# Fitting an antibody to RBM12, one side chain at a time

A tyrosine on a strand of human RNA-binding protein 12 (RBM12) anchors this site, with both chains of an antibody Fv gathered around it. Every structure and binding effect described here comes from computation, not measurement.

Target sequence: FCVYLKGLPFEAENKHVIDFFKKLDIVEDSIYIAYGPNGKATGEGFVEFRNEADYKAALCRHKQYMGNRFIQVHPITK

Starting antibody: VH: QVQLVQSGAEVKKPGASVKVSCKASGYTFTSYYMNWVRQAPRQGLEWMGMIQPSEDETRYAQKFKDRVTMTRDTSTSTVYMELSSLRSEDTAVYYCARSGWDTGDYYFDYWGQGTLVTVSS VL: DIVMTQTPLSLSVTPGQPASISCRSSESLLFTSGETRFYWYLHKPGQPPQLLIYLGSNRASGVPDRFSGSGSGTDFTLKISRVEAEDVGVYYCMQSIELPYTFGGGTKVEIK

Backbone model:
């Protein structure tokens, strides 16, 4: 039960992802924040949920704010 | 019918605080942000911050964060904006305006009628 | 903060003639999904501001089709094909891609 994150603030850390999904049962060790070949954050990430109910609730947080920017939450297909 | 009704005009002295209310009706109060926007005389519109009533989450413009407090009462569907340490440049009309929280529609489709706050010695 | 620069500061327009208002942002307002987080508001005397255009080019409910929004990325235009007396007021652009939300300085439209 994984989601794909887009539009993450460049300063985003695992703690910001945890706070964004507060009250949901996330797999904290699954949090991944992507960096490009130049070492700068791409604004992309992934996180896994322990159950289907929390995964579906996570998708409903699409376009909610993390810091000063709202982010996208997408289902992972395949 | 969506309606935002604000409290009446206020006259304050420098250094005082003001608390403006905005009562919402005609929609699901907890599904929207409530924003505060002000306009000083001969000036443009200035966003001050917003509150999400269901999460009691606030976000303030940096300019105001040390002086503004936004609160809500979900039982009366009312949002409050309190601005402290008032200065003469805080003389303005203050508007509440809603924006979509659960839809991500971050624009102001309905506005309150405005509340004039005058700060003078 | 994203700076929104509006021109002109004011317009004096003969009734029935077109008007055009420009707004430039200091950063792109294109959201990664192809949405443009840009808006126009009208502040008529004695009324609260009202939404005219949302997401770059969409007219809000009840807004006449003589109003049109266009633009891309950082440059935006509001056009009024035929200005009427009820169109008098101050027009503001706004961005919502990043907090704090910021407005342009306003363009006052008057009838001459």
């Amino acid at each position: 039960f994984c989601v794909y994150l887009k539009g993450l603030p460049f300063e985003a850390e695992n703690k910001h992802v945890i706070d964004f999904f507060k009250k949901l049962d996330i797999v904290e060790d699954s949090i991944y924040i992507a960096y490009g070949p130049n070492g700068k954050a791409t604004g992309e990430g992934f996180v896994e949920f322990r159950n289907e109910a929390d995964y579906k609730a996570a998708l409903c947080r699409h376009k909610q704010y993390m810091g000063n920017r709202f982010i996208q939450v997408h289902p992972i297909t395949k | 019918q969506v309606q935002l009704v604000q409290s009446g005009a206020e006259v304050k002295k420098p250094g005082a605080s003001v608390k403006v209310s905005c009562k919402a009706s005609g929609y699901t109060f907890t599904s929207y942000y409530m924003n505060w926007v002000r306009q000083a005389p001969r000036q443009g519109l200035e966003w001050m911050g917003m509150i999400q009533p269901s999460e009691d989450e606030t976000r303030y413009a940096q300019k105001f964060k040390d002086r503004v407090t936004m609160t809500r009462d979900t039982s009366t569907s009312t949002v409050y904006m309190e601005l402290s340490s008032l200065r003469s440049e805080d003389t303005a009309v203050y508007y509440c305006a809603r924006s979509g929280w659960d839809t991500g529609d971050y624009y102001f489709d309905y506005w309150g009628q405005g509340t004039l706050v005058t700060v003078s010695s | 903060d994203i700076v929104m620069t509006q021109t002109p500061l004011s317009l004096s327009v003969t009734p029935g003639q077109p008007a055009s208002i420009s707004c430039r942002s200091s950063e792109s307002l294109l959201f990664t999904s192809g949405e443009t987080r840009f808006y126009w508001y009208l502040h008529k005397p004695g009324q609260p501001p009202q939404l005219l255009i949302y997401l770059g080019s969409n007219r809000a409910s009840g807004v006449p089709d003589r109003f049109s929004g266009s633009g891309s990325g950082t440059d935006f235009t509001l056009k009024i094909s035929r200005v009427e007396a009820e169109d008098v007021g101050v027009y503001y652009c706004m961005q919502s891609i990043e907090l704090p939300y910021t407005f342009g300085g306003g363009t006052k439209v008057e009838i001459k």

Antibody residues carry H: for heavy or L: for light, and target residues have no prefix. Numbering runs sequentially along each chain.

The tyrosine is Y65, surrounded by H:M50, H:R59, H:Y106, L:L99 and L:Y101. Nearby, the target offers the ring of F70, the polar Q64 and Q72, and the positive K63 and R69. Each variant is built on the running best and compared with it.

## L:T32L

Q: In CDR-L1, L:T32 hydrogen-bonds to Q72. What happens with leucine in its place?

A: Predicted affinity is lower, and no reliable pose emerges. Leucine has no hydroxyl, so losing that bond is a plausible cause.

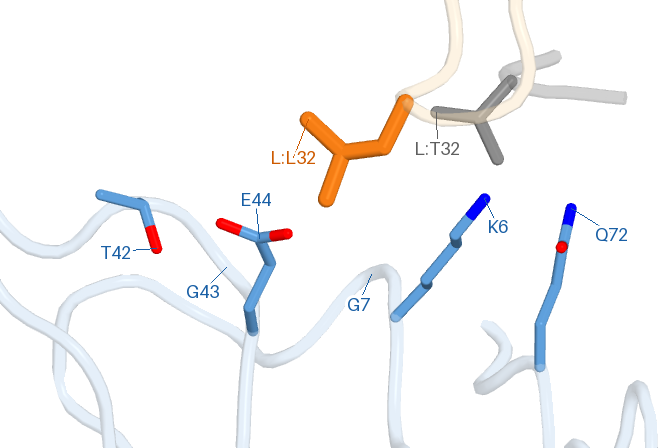
L:T32L near K6, G7 and Q72, with the old side chain gray, the new one orange and target residues blue. Each close-up shows one of several predicted models, with close polar atoms joined by dashes; the text counts only contacts that most of the models share.

## L:S33E

Q: Next door, L:S33 only grazes Q72. How does glutamate compare?

A: Computed binding is about level, so serine stays. Glutamate merely brushes Q72 and H74, apparently finding no partner for its charge.

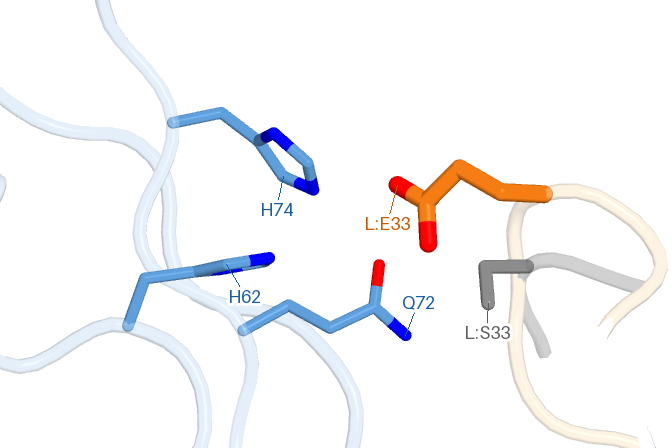
L:S33E with H62, Q72 and H74.

## L:S33N

Q: What if that same serine, at the fringe of Q72, becomes asparagine?

A: This variant is inferior by the score. Its pose is uncertain, so contacts cannot explain why.

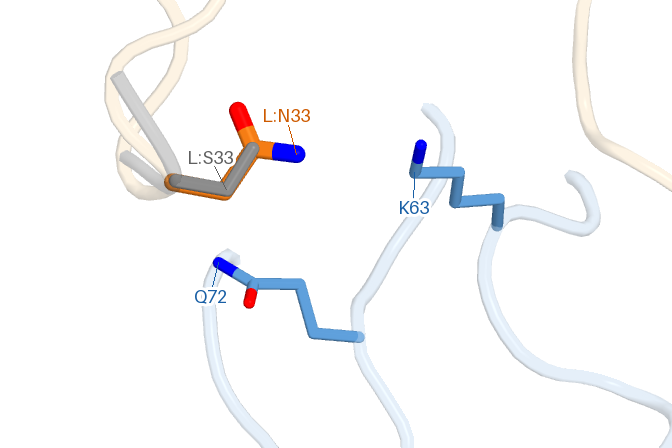
L:S33N beside K63 and Q72.

## L:S33D

Q: And if aspartate replaces L:S33, with its faint touch on Q72?

A: Computed binding goes up slightly, making this the running best. L:D33 forms a salt bridge with K63, while L:E35 loses its own. L:F31 also gains contact with I71, and L:T32 a backbone hydrogen bond to Q72.

Given the results for neutral asparagine and longer glutamate, both charge and reach probably matter. Trading one salt bridge for another may explain why the gain is small.

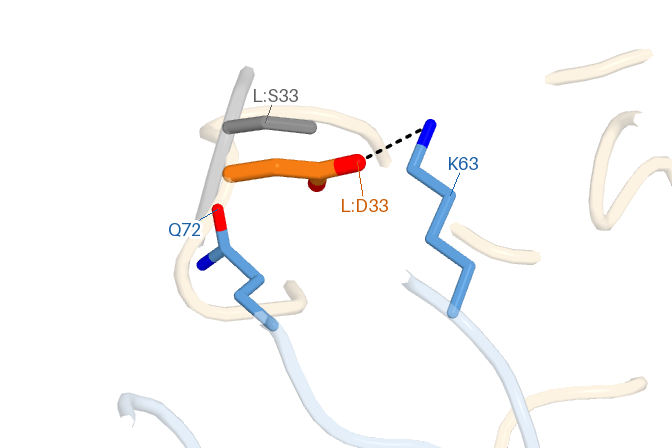
L:S33D beside K63 and Q72.

## L:I97W

Q: In CDR-L3, L:I97 skims N68, R69 and F70. What does tryptophan do here?

A: It is predicted to impair binding and is dropped. There is no dependable pose to inspect, though the large ring may crowd the loop.

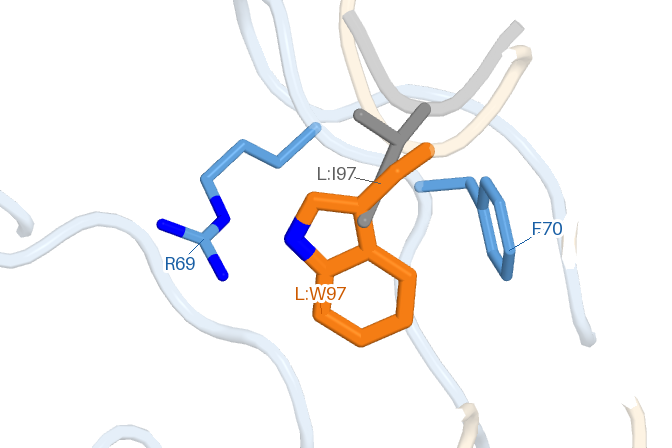
L:I97W with R69 and F70.

## L:F31Y

Q: L:F31, in CDR-L1, rests against F70, I71 and Q72. How does tyrosine fare?

A: Predicted affinity is higher, and the replacement joins the running best. The ring still lies against F70 and Q72, and the new hydroxyl hydrogen-bonds to the backbone of F70. That bond likely outweighs losing the I71 contact and the backbone bond between L:T32 and Q72.

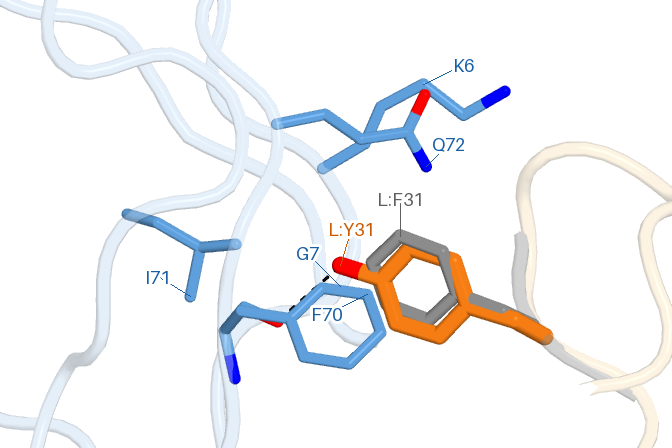
L:F31Y among F70, I71 and Q72.

## L:Y31W

Q: L:Y31 now bonds to the F70 backbone and leans on F70 and Q72. What if it becomes tryptophan?

A: Computed binding goes down sharply, so tyrosine remains. Tryptophan spreads over G7, R69, F70 and Q72, but the backbone bond disappears. So do the L:E98 salt bridge to R69 and the packing of H:W101 against Q64.

H:E55 gains a salt bridge to K23 and L:Y101 packs against Y65, seemingly too little compensation. Covering more surface need not make up for well-placed polar bonds.

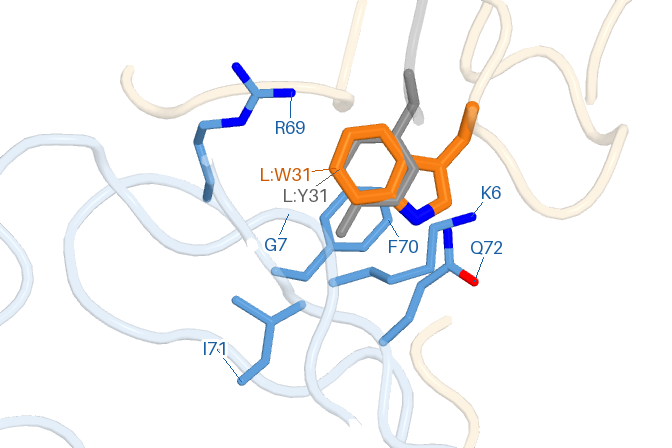
L:Y31W with G7, R69, F70 and Q72.

## H:G104S

Q: In CDR-H3, H:G104 scarcely reaches K63. What follows from a serine there?

A: The variant is far inferior by the score. Serine presses against K63, and L:Y31 and L:T32 pick up G7, but H:W101 loses its hydrogen bonds and packing with Q64. Glycine, which stays, may allow a loop shape or close approach that H:W101 depends on.

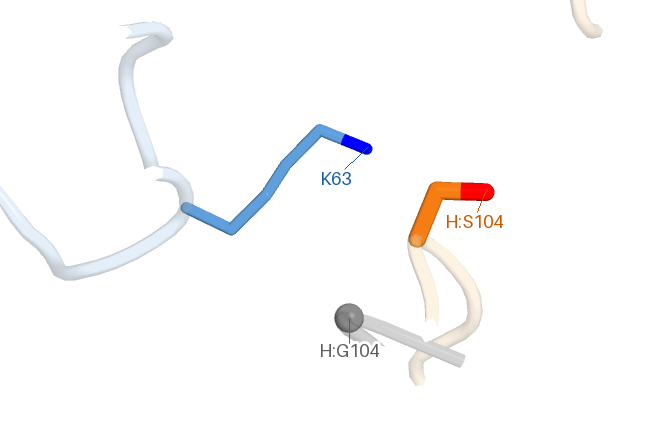
H:G104S near K63, with the old binder superimposed on the new pose.

## L:E98K

Q: L:E98, in CDR-L3, lies along R69 and forms a salt bridge with it. What does lysine change?

A: Predicted affinity is much lower, and glutamate is retained. No trustworthy pose results, but the charge reversal presumably turns attraction to R69 into repulsion.

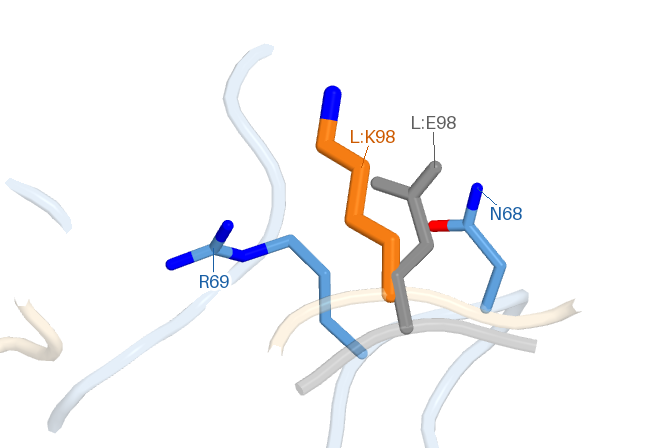
L:E98K with N68 and R69.

## L:R37H

Q: In CDR-L1, L:R37 touches F70 and holds its positive charge near that of K63. How does histidine compare?

A: The score is essentially unchanged, and the running best keeps arginine. Histidine preserves the F70 contact without the like-charge pairing. Elsewhere, L:Y31 meets G7, L:D33 packs against K63, and L:T32 regains its backbone bond to Q72. Relieving the repulsion seems insufficient, even with these additions.

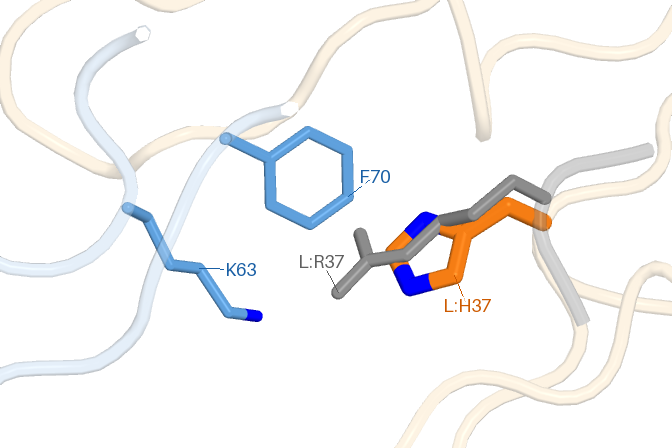
L:R37H beside K63 and F70.

## L:E98M

Q: Suppose L:E98, which packs and pairs with R69, becomes methionine. What then?

A: This is predicted to impair binding severely and is not kept. Methionine lies against N68 and R69 but cannot form a salt bridge. New contacts from H:Y33 to Q64, H:E55 to K23 and H:Y106 to K63 do not offset the loss. Taken with the lysine result, this suggests that the negative charge itself matters.

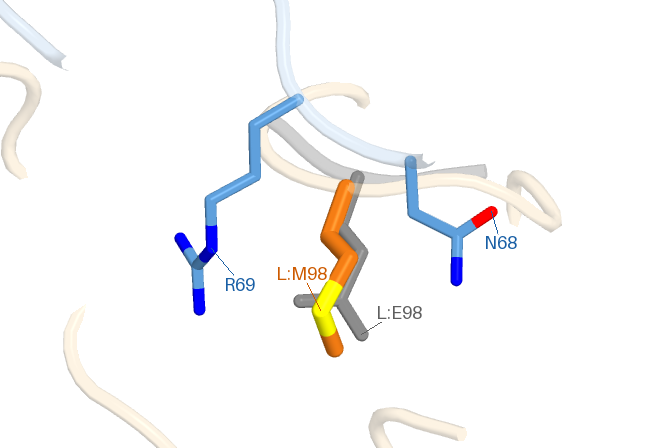
L:E98M with N68 and R69.

## L:R37Y

Q: L:R37 still sits against F70, close to the charge of K63. What about tyrosine?

A: Computed binding goes up, and this becomes the running best. L:Y37 packs against both K63 and F70 and hydrogen-bonds to K63. That lysine also gains a backbone hydrogen bond with H:G104, while losing its salt bridge to L:D33.

Histidine removed the like charge too, so the advantage probably comes from tyrosine engaging K63 directly.

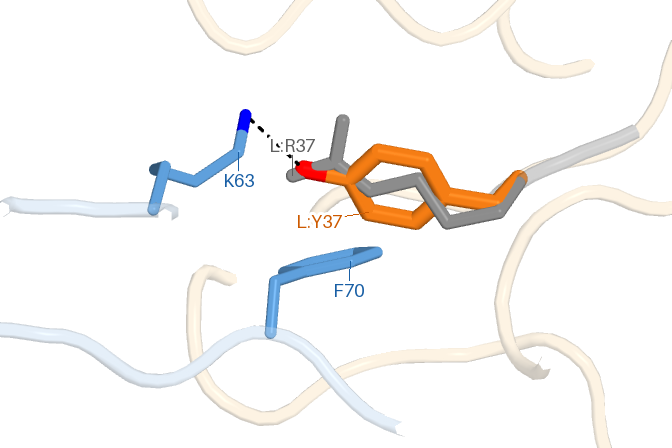
L:R37Y beside K63 and F70.

## L:I97Q

Q: L:I97 makes only glancing contact with N68, R69 and F70. How does glutamine do?

A: Predicted affinity is lower, so isoleucine stays. Glutamine hardly reaches R69 and F70. Meanwhile, H:R59 gains a bond to the Y65 backbone, and H:Y33 loses its packing against Y65. These shifts offer no clear explanation. Since tryptophan also fares poorly, isoleucine may help shape the loop.

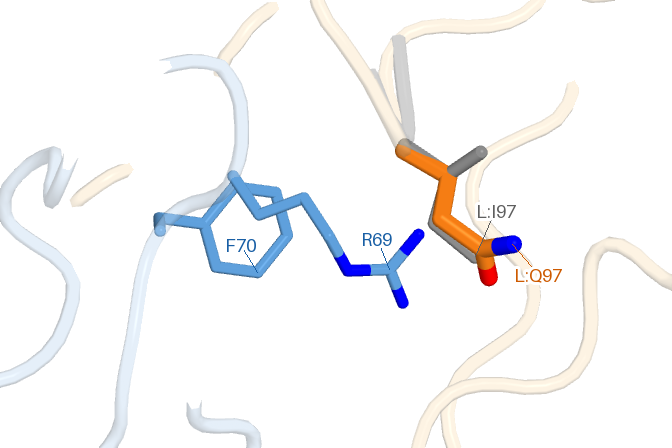
L:I97Q with R69 and F70.

## H:Y106W

Q: H:Y106, in CDR-H3, contacts Y65 and F70 and hydrogen-bonds to the K63 backbone. What is the effect of tryptophan?

A: By the score it is inferior, and tyrosine is kept. Tryptophan makes the same contacts, but others change. H:Y33 exchanges packing against Y65 for a bond to Q64, H:R59 bonds to the Y65 backbone, and L:D33 pairs with K63 again. H:W101 loses its packing against Q64, and H:G104 its bond to K63. The bulkier ring may unsettle the rest of CDR-H3.

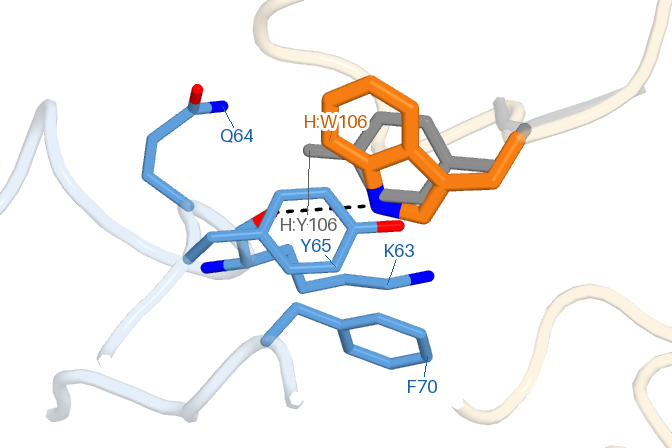
H:Y106W among K63, Q64, Y65 and F70.

## L:F31Y/L:S33D/L:R37Y

The best design overall carries these replacements, all in CDR-L1. Its predicted affinity is far higher than that of the start, and its interface is modelled with confidence.

Final antibody: VH: QVQLVQSGAEVKKPGASVKVSCKASGYTFTSYYMNWVRQAPRQGLEWMGMIQPSEDETRYAQKFKDRVTMTRDTSTSTVYMELSSLRSEDTAVYYCARSGWDTGDYYFDYWGQGTLVTVSS VL: DIVMTQTPLSLSVTPGQPASISCRSSESLLYTDGETYFYWYLHKPGQPPQLLIYLGSNRASGVPDRFSGSGSGTDFTLKISRVEAEDVGVYYCMQSIELPYTFGGGTKVEIK

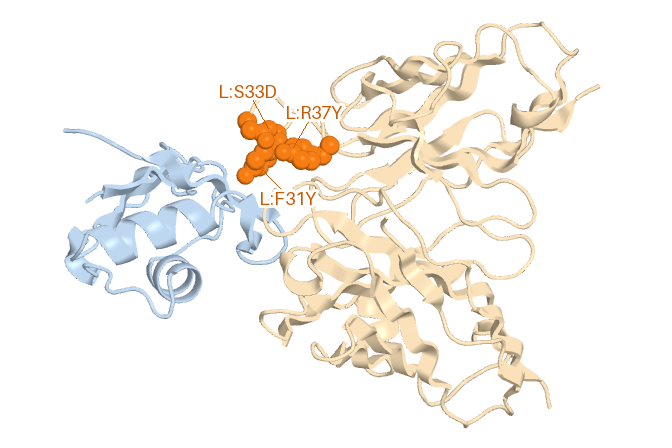
The whole final complex, with RBM12 pale blue, the antibody pale orange and the L:F31Y/L:S33D/L:R37Y side chains as orange spheres.

## What RBM12 wants from a binder

The predictions favor enclosing Y65 with H:Y33, H:M50, H:R59, H:Y106 and L:L99, plus a hydrogen bond from L:Y101. Around F70 they favor tyrosines, as L:Y31, L:Y37 and H:Y106 each combine ring packing with a hydrogen bond.

They also favor a negative charge at L:98 facing R69, a hydroxyl at L:32 for Q72, and glycine at H:104, with H:W101 seated on Q64. Aspartate at L:33 offers a slight predicted benefit when introduced, although its salt bridge is absent from the final model.

The computed results argue against tryptophan at L:31, L:97 or H:106, and against removing or reversing the charge of L:E98. They also counsel care at L:I97 and H:G104, where light contact with the target does not mean freedom to change.